Binder design against a Bacillales response regulator receiver domain

Our target is a protein from Bacillales containing a response regulator receiver domain, a fold familiar from bacterial two-component signalling. The site spans helices, strands and loops, mixing hydrophobic and charged side chains.

The target sequence is: MEKIKVMLVDDNRELLDLMEEYFEDQSDLEVVGKAYNGNECIDFLNETIPDVLVLDIIMPHMDGLAVLSKIKENSKTKSVQVIMLTAFGQEDVTKKAVDLGASYFILKVSVK

We start from a 93-residue helical minibinder: NEEKKRSKFYRKLAKRARKKLKDPKILRPIIKIIQLNLKLFKKALKITKDKDKKKYKKIKKEAKEFFKYAKIMLSDLDALDKLRKKKAKILSQ

Co-folded model of the target and the binder:
């Protein structure tokens, strides 16, 4: 059985390492890449197409909506199922992500 | 109140996103991320309980809202899982 190929995008390296650990405990999941900003994400997608992309919309150095928009406008990547990581209080941005074609959204812990 | 309004917003938004789901592969990552967030909330509460009462109260409030959101997500997953099981039963006949 082929593994579900997952790419993770978030500038929080500790969170990505935890997510990778959680996903790779499952025999049917494989983390095929990690990116810490939108440019790295787009560069990776030019070379490898995952089944699922987990994208943090709340990144201080890049616009997660812009990355999502680029993914959905590109014929090679528009079929990638995107899960948006968002936060409480970001209802407008979360709605825009779903309207732009995000497949789902998940609220994350916002403690700092 | 604001908490009930946010819960209703997320319920509607989750249902809209669910209508576009064509491939159940996405359910596995969703479940894992929800499970991780539950662990992170529990860890944050444990760390802050005796060290920072203001932070502890804030995290506890966020955890309560997350649990309401998680119920919406789990309802979506349960509905999809029932459809998957029903399809598998039909195909095995």
């Amino acid at each position: 059985m082929e593994k579900i190929k997952v790419m993770l995008v978030d500038d929080n390296r500790e969170l990505l390492d935890l997510m990778e650990e959680y996903f790779e405990d499952q025999s049917d999941l494989e983390v095929v890449g990690k990116a810490y900003n939108g440019n790295e994400c787009i560069d990776f997608l030019n070379e490898t197409i995952p089944d699922v992309l987990v994208l943090d919309i709340i990144m201080p150095h890049m616009d997660g909506l812009a990355v999502l928009s680029k993914i959905k406008e590109n014929s090679k990547t528009k079929s990638v199922q995107v899960i948006m990581l968002t936060a409480f209080g970001q209802e407008d941005v979360t709605k825009k992500a779903v309207d732009l074609g995000a497949s789902y959204f998940i609220l994350k812990v916002s403690v700092k | 109140n604001e908490e009930k309004k946010r819960s209703k917003f997320y319920r509607k938004l989750a249902k809209r996103a669910r209508k576009k789901l064509k491939d159940p592969k996405i359910l596995r990552p969703i479940i894992k991320i929800i499970q991780l967030n539950l662990k992170l909330f529990k860890k944050a509460l444990k760390i802050t309980k005796d060290k920072d009462k203001k932070k502890y109260k804030k995290i506890k409030k966020e955890a309560k809202e997350f649990f309401k959101y998680a119920k919406i997500m789990l309802s979506d997953l349960d509905a999809l899982d029932k459809l998957r099981k029903k399809k598998a039963k039909i195909l095995s006949q």

All structures and binding outcomes here are computed, and none has been tested by experiment. Each design adds mutations to the parent, the best binder so far.

Given R18F+R28N+I30K+N37M, the design is expected to fall far short of the parent in binding. No reliable pose emerges, so we can only examine the old contacts. Binder Ile30 lay against target Ile83, Tyr104 and Ile106, an awkward home for a charge. Binder Arg28 paired with target Asp28, and Asn37 hydrogen-bonded to the target backbone at Leu107. Any of these changes could be responsible.

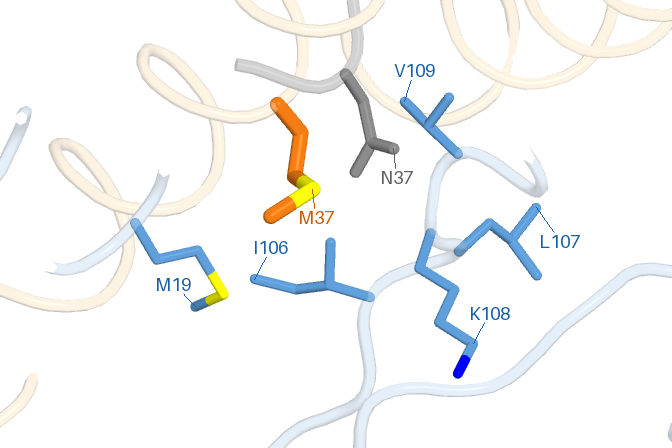
N37M near target Ile106, Leu107 and Lys108, with the old side chain gray, the new one orange and the target blue. These views use one predicted model apiece and draw its polar contacts as dashes; some don't hold up in repeat predictions, and the text doesn't count them.

With A44E, predicted affinity rises. Alanine, in the binder's second helix, had no lasting contact. Glutamate reaches target Ser110 and Val111 and hydrogen-bonds to the Val111 backbone, probably helping to secure the target's C-terminal tail. This design becomes the parent.

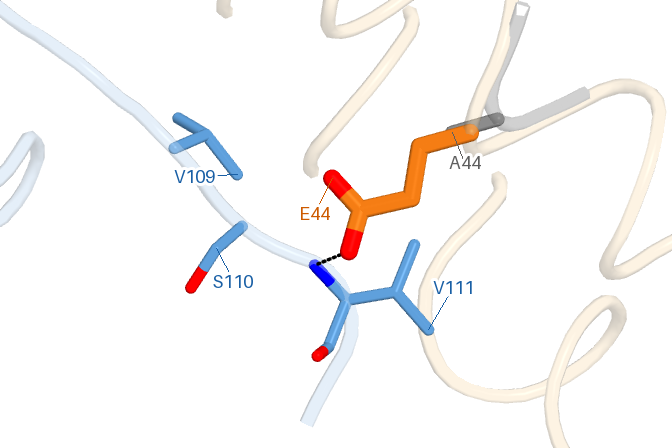
A44E beside target Val109, Ser110 and Val111.

Put M73Y on the binder, and modelled affinity decreases. Both side chains, in the third helix, rest on target Tyr104. Farther away, binder Arg6 loses its salt bridge to target Glu91, so the stiffer ring may shift the fit. We keep methionine.

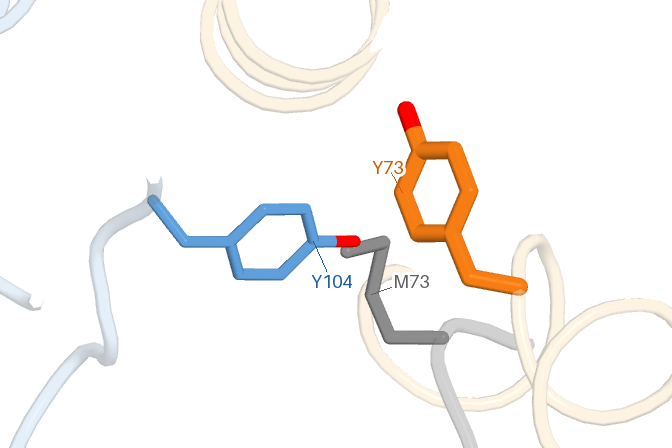
M73Y beside target Tyr104, with the old binder laid onto the new pose.

L45Q+E62R is predicted to bind more loosely than the parent. Binder Leu45 grazed target Val111 and Glu62 lay against target Phe88, and neither replacement holds a contact. Binder Glu44 also loses its backbone hydrogen bond, which suggests a loosened hold on the tail. The parent stays.

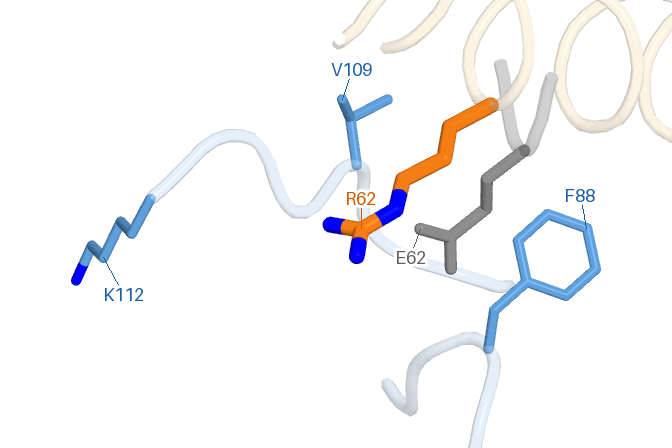
E62R with target Phe88, Val109 and Lys112.

Given Y10D+I26M, we expect much weaker binding. Tyr10, in the binder's first helix, sat among target Phe88, Glu91, Thr94, Phe105 and Leu107 and hydrogen-bonded to the backbone of Gly89 and Gln90. Aspartate, short and charged, keeps none of this. At binder position 26, methionine trades target Val52 for Ile83. Losing the ring is the likelier cause, though the pair does not prove it.

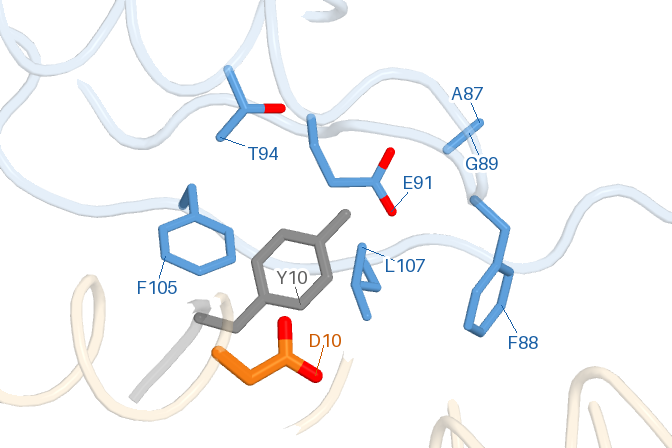
Y10D among target Phe88, Glu91, Thr94, Phe105 and Leu107.

With F9E+L21K+E65D+M73Q, computed affinity falls sharply. Binder Glu9 still touches target Glu91, but now brings acid beside acid. Lys21 gives up leucine's contact with target Ser103, Asp65 no longer reaches Phe88, and Gln73 only brushes Tyr104. Several small losses may be adding up, and we carry none of these mutations forward.

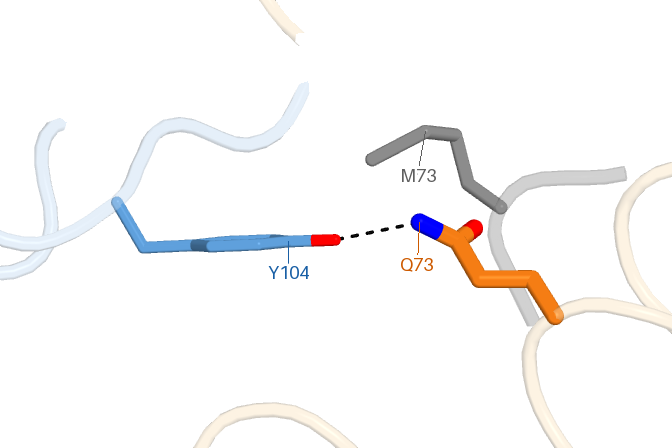
M73Q beside target Tyr104.

R28Y on its own lowers predicted affinity. Arginine, in the binder's second helix, made a salt bridge with target Asp28 and a hydrogen bond with Gln26. Tyrosine lies against target Ile4 and Leu29 but makes neither polar interaction. Charge pairing appears to be worth more here than added hydrophobic contact.

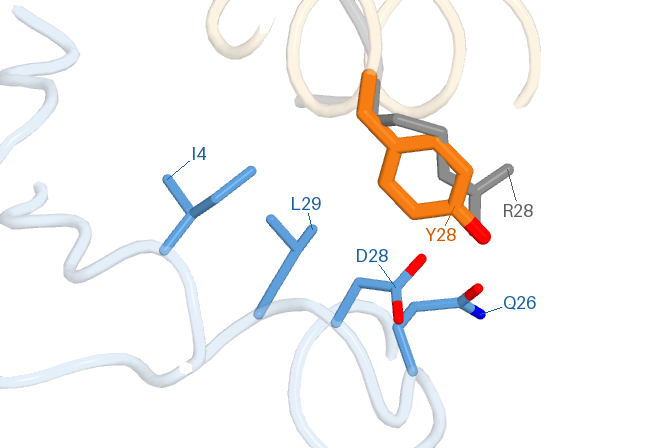
R28Y among target Ile4, Gln26, Asp28 and Leu29.

F9K+Y10I+R28H+K55Q is likely a looser binder than the parent. Binder Lys9 gains a salt bridge with target Asp92. However, Ile10 keeps only part of tyrosine's packing and none of its hydrogen bonds, and His28 offers target Asp28 a hydrogen bond in place of a salt bridge. Gln55 retains its bond to the Lys112 backbone but loses packing on the target's tail. The losses apparently outweigh the new charge pair.

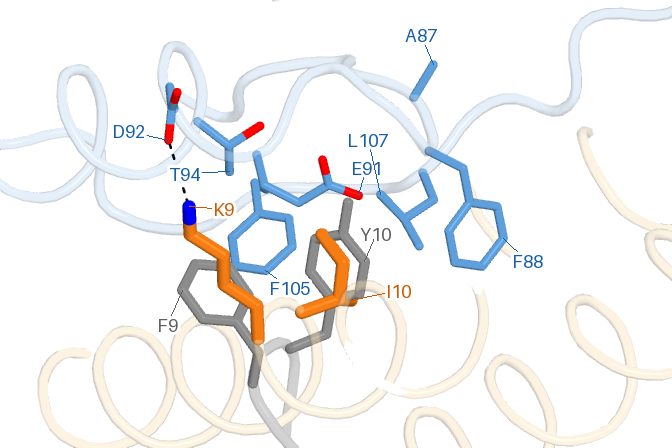
Y10I and F9K near target Phe88, Glu91, Asp92 and Phe105.

Given R18Q+E65D, the design is expected to match the parent. Binder Gln18 stays against target Tyr104 and adds a hydrogen bond, while Asp65 drops the contact with Phe88. Either both changes are minor or they cancel, and the parent is unchanged.

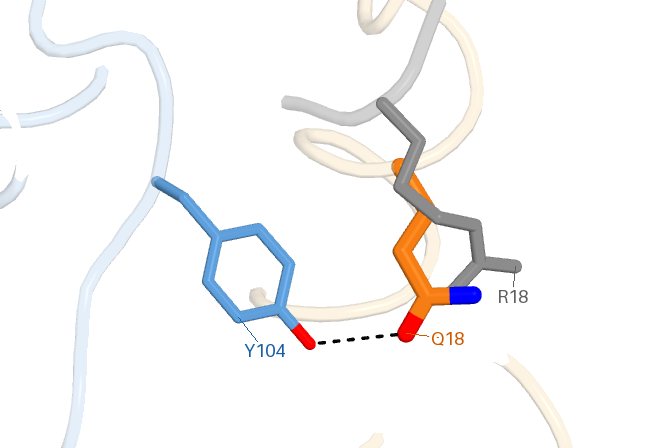
R18Q beside target Tyr104.

With E44L+E65H, predicted affinity falls. Binder His65 touches target Phe88 just as glutamate did. Leu44 moves onto target Val109, leaving Ser110 and Val111, and its side chain cannot hydrogen-bond. Since alanine could not either, the polar tip of glutamate looks like the useful feature.

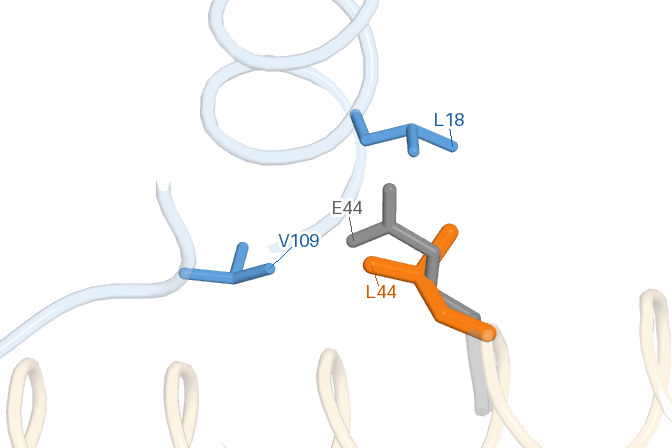
E44L near target Leu18 and Val109, with the old binder laid onto the new pose.

Put I33T+L36F on the binder, and modelled affinity increases. Both sit in the second helix. Phe36 extends leucine's contacts with target Met19 and Tyr22 to Leu15 and Leu18, covering more of a hydrophobic helix face. The smaller Thr33 keeps target Met19 and Ile106 but releases Phe23 and Val54. We cannot divide the credit, and the gain comes even though binder Glu44 loses its hydrogen bond in this model. Both mutations join the parent.

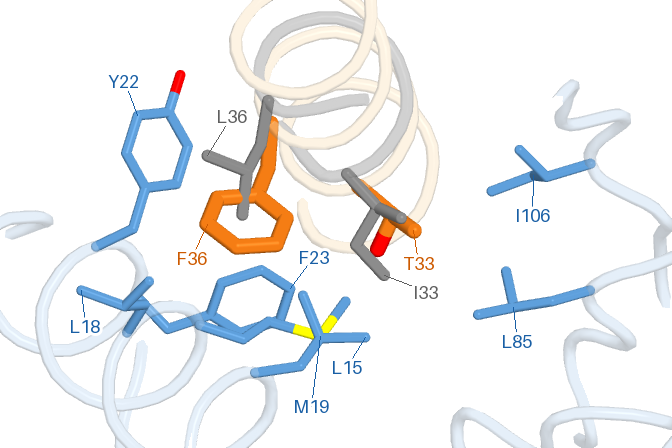
I33T and L36F against target Leu15, Leu18, Met19, Tyr22, Phe23 and Ile106.

E3V+S7L+K32Y+A70Y is predicted to bind more tightly than that new parent. Binder positions 3, 7 and 70 had no steady contacts. Now Val3 and Leu7 both meet the ring of target Phe88, while Tyr70 rests on Val109 and hydrogen-bonds to the Leu107 backbone. Binder Tyr32 gives up lysine's contact with target Tyr22 and its bond to Gln26, but gains Phe23 and a bond to Asp28. The broader coverage plausibly explains the result, and all four go forward together.

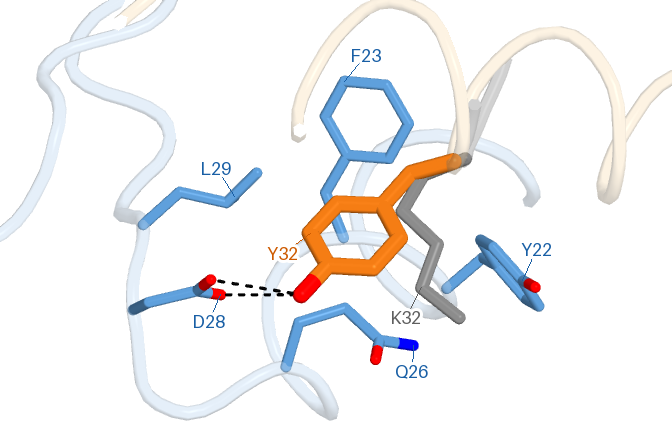
K32Y among target Tyr22, Phe23, Gln26, Asp28 and Leu29.

Given F9G+K39L, binding is expected to equal the parent's. Glycine removes the binder's ring from target Glu91, while Leu39 settles on target Tyr22, which lysine only skimmed. Unless these offset each other, the ring at position 9 contributes little. We keep the parent.

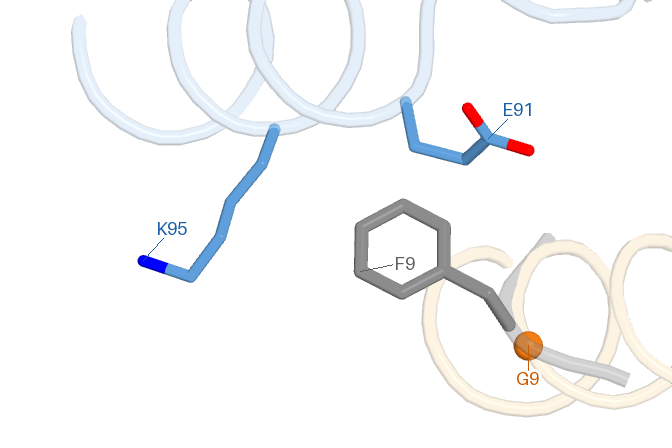
F9G near target Glu91 and Lys95.

With F36R, predicted affinity stays about where it was. Arginine keeps target Tyr22 but lets go of Leu15, Leu18 and Met19, a loss that the outcome does not reflect. So we should be wary of crediting the earlier gain to the phenylalanine ring, although it remains in the parent.

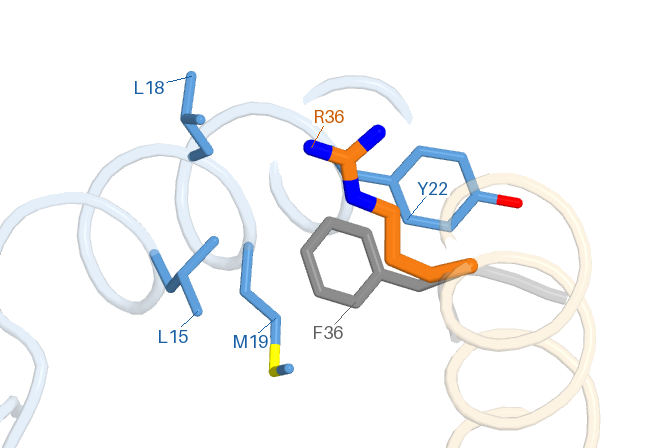
F36R beside target Leu15, Leu18, Met19 and Tyr22.

L13Y+P29M+T48W+Y70L decreases computed affinity. Binder Tyr13 adds hydrogen bonds to target Asp99 and the Lys95 backbone but leaves Thr94. Met29 extends proline's contacts to target Val6, Phe23 and Leu29. Meanwhile, the bulky Trp48 hardly reaches target Val111, where threonine sat well, and Leu70 loses the bond to the Leu107 backbone. Those losses may be decisive, but none is isolated.

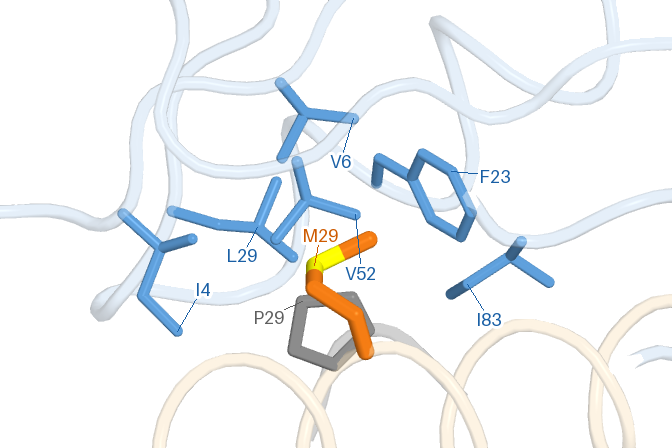
P29M among target Ile4, Val6, Phe23, Leu29 and Val52.

L40K+K57N is likely on par with the parent in binding. Binder Lys40 lies against target Leu15, presumably through its hydrocarbon stem, where leucine made only a glancing contact. Position 57 has no steady target contact before or after. Neither mutation is kept.

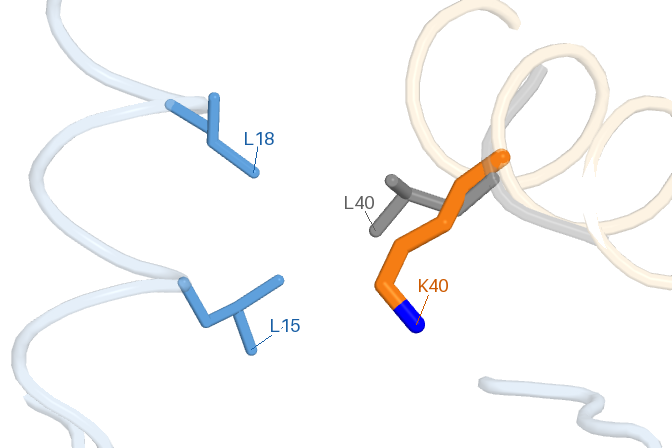
L40K, from the paired design, near target Leu15 and Leu18.

Given L40K alone, we expect binding to match the parent's. The same contact with target Leu15 appears, so this position seems to tolerate a charge, and K57N was probably neutral too.

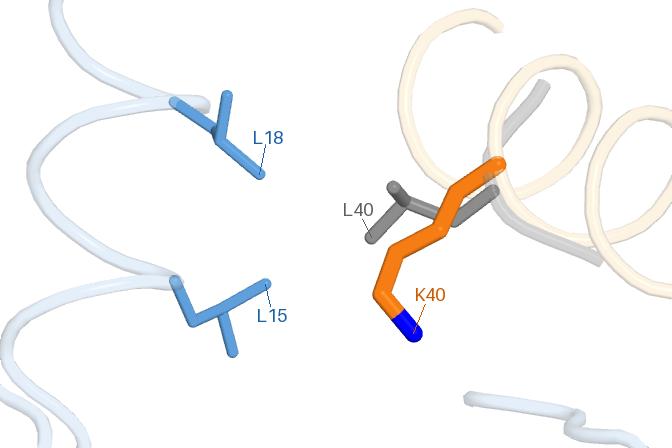
L40K as a single mutation near target Leu15 and Leu18.

With R16N+D23K+I26M+F66L, predicted affinity falls. Binder Lys23, Met26 and Leu66 keep their predecessors' partners: target Gln81 for the first, Val52, Gln81 and Ile83 for the second, and Phe88 and Val109 for the third. Asn16 escapes arginine's repulsion from target Lys95 but forfeits the salt bridge to Asp99. That is the clearest loss, though binder Val3 also slips off Phe88.

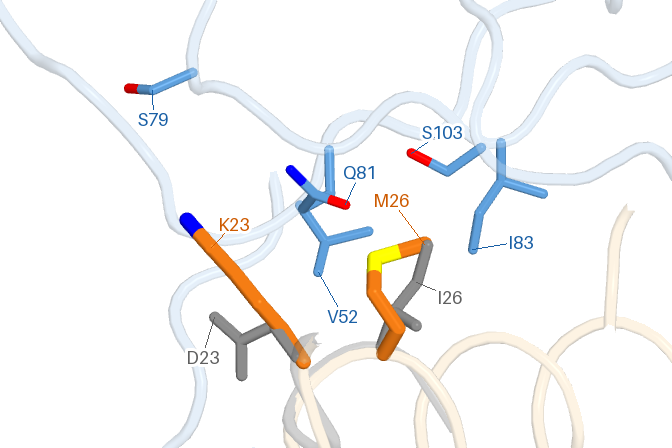
I26M and D23K near target Val52, Gln81 and Ile83.

The best design overall therefore carries E3V+S7L+K32Y+I33T+L36F+A44E+A70Y. It is predicted to bind far better than the starting binder, with a confidently modelled interface.

Its sequence is: NEVKKRLKFYRKLAKRARKKLKDPKILRPIIYTIQFNLKLFKKELKITKDKDKKKYKKIKKEAKEFFKYYKIMLSDLDALDKLRKKKAKILSQ

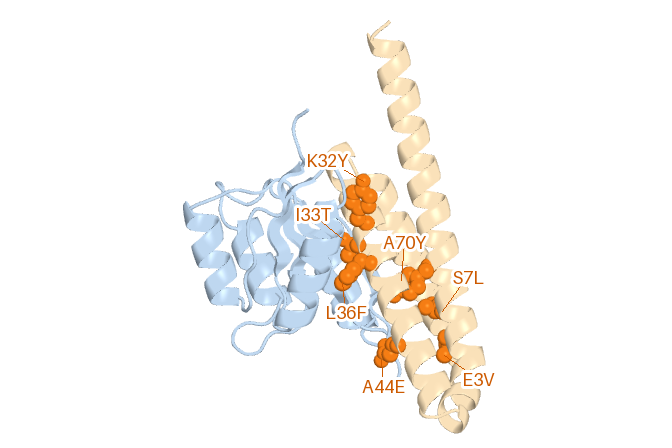
The final complex, with the target pale blue, the binder pale orange and side chains that differ from the start as orange spheres.

So what does this target want? On the binder's first helix, the predictions favor tyrosine at position 10, where it combines packing around target Phe105 and Leu107 with hydrogen bonds to the backbone from Ala87 to Glu91. They favor hydrophobic residues at 3 and 7 against target Phe88, and the best design keeps leucine at 13 and arginines at 6 and 16, opposite target Glu91 and Asp99.

On the second helix, the clearest evidence, from single mutations, supports arginine at 28 for target Asp28 and glutamate at 44 for the Val111 backbone. Isoleucines at 26 and 30 cover target Ile83, while tyrosine at 32, threonine at 33 and phenylalanine at 36 have support only in combination. On the third helix, the models prefer methionine to tyrosine at 73, and tyrosine at 70 supplies another bond to the target's backbone. Binder positions 36 and 40 look permissive, as perhaps does 9.

The predictions argue against trading salt bridges or backbone hydrogen bonds for bulk, and against placing charges in the hydrophobic surroundings of binder positions 10 and 30. They favor covering the target's hydrophobic surface while keeping those polar anchors in place.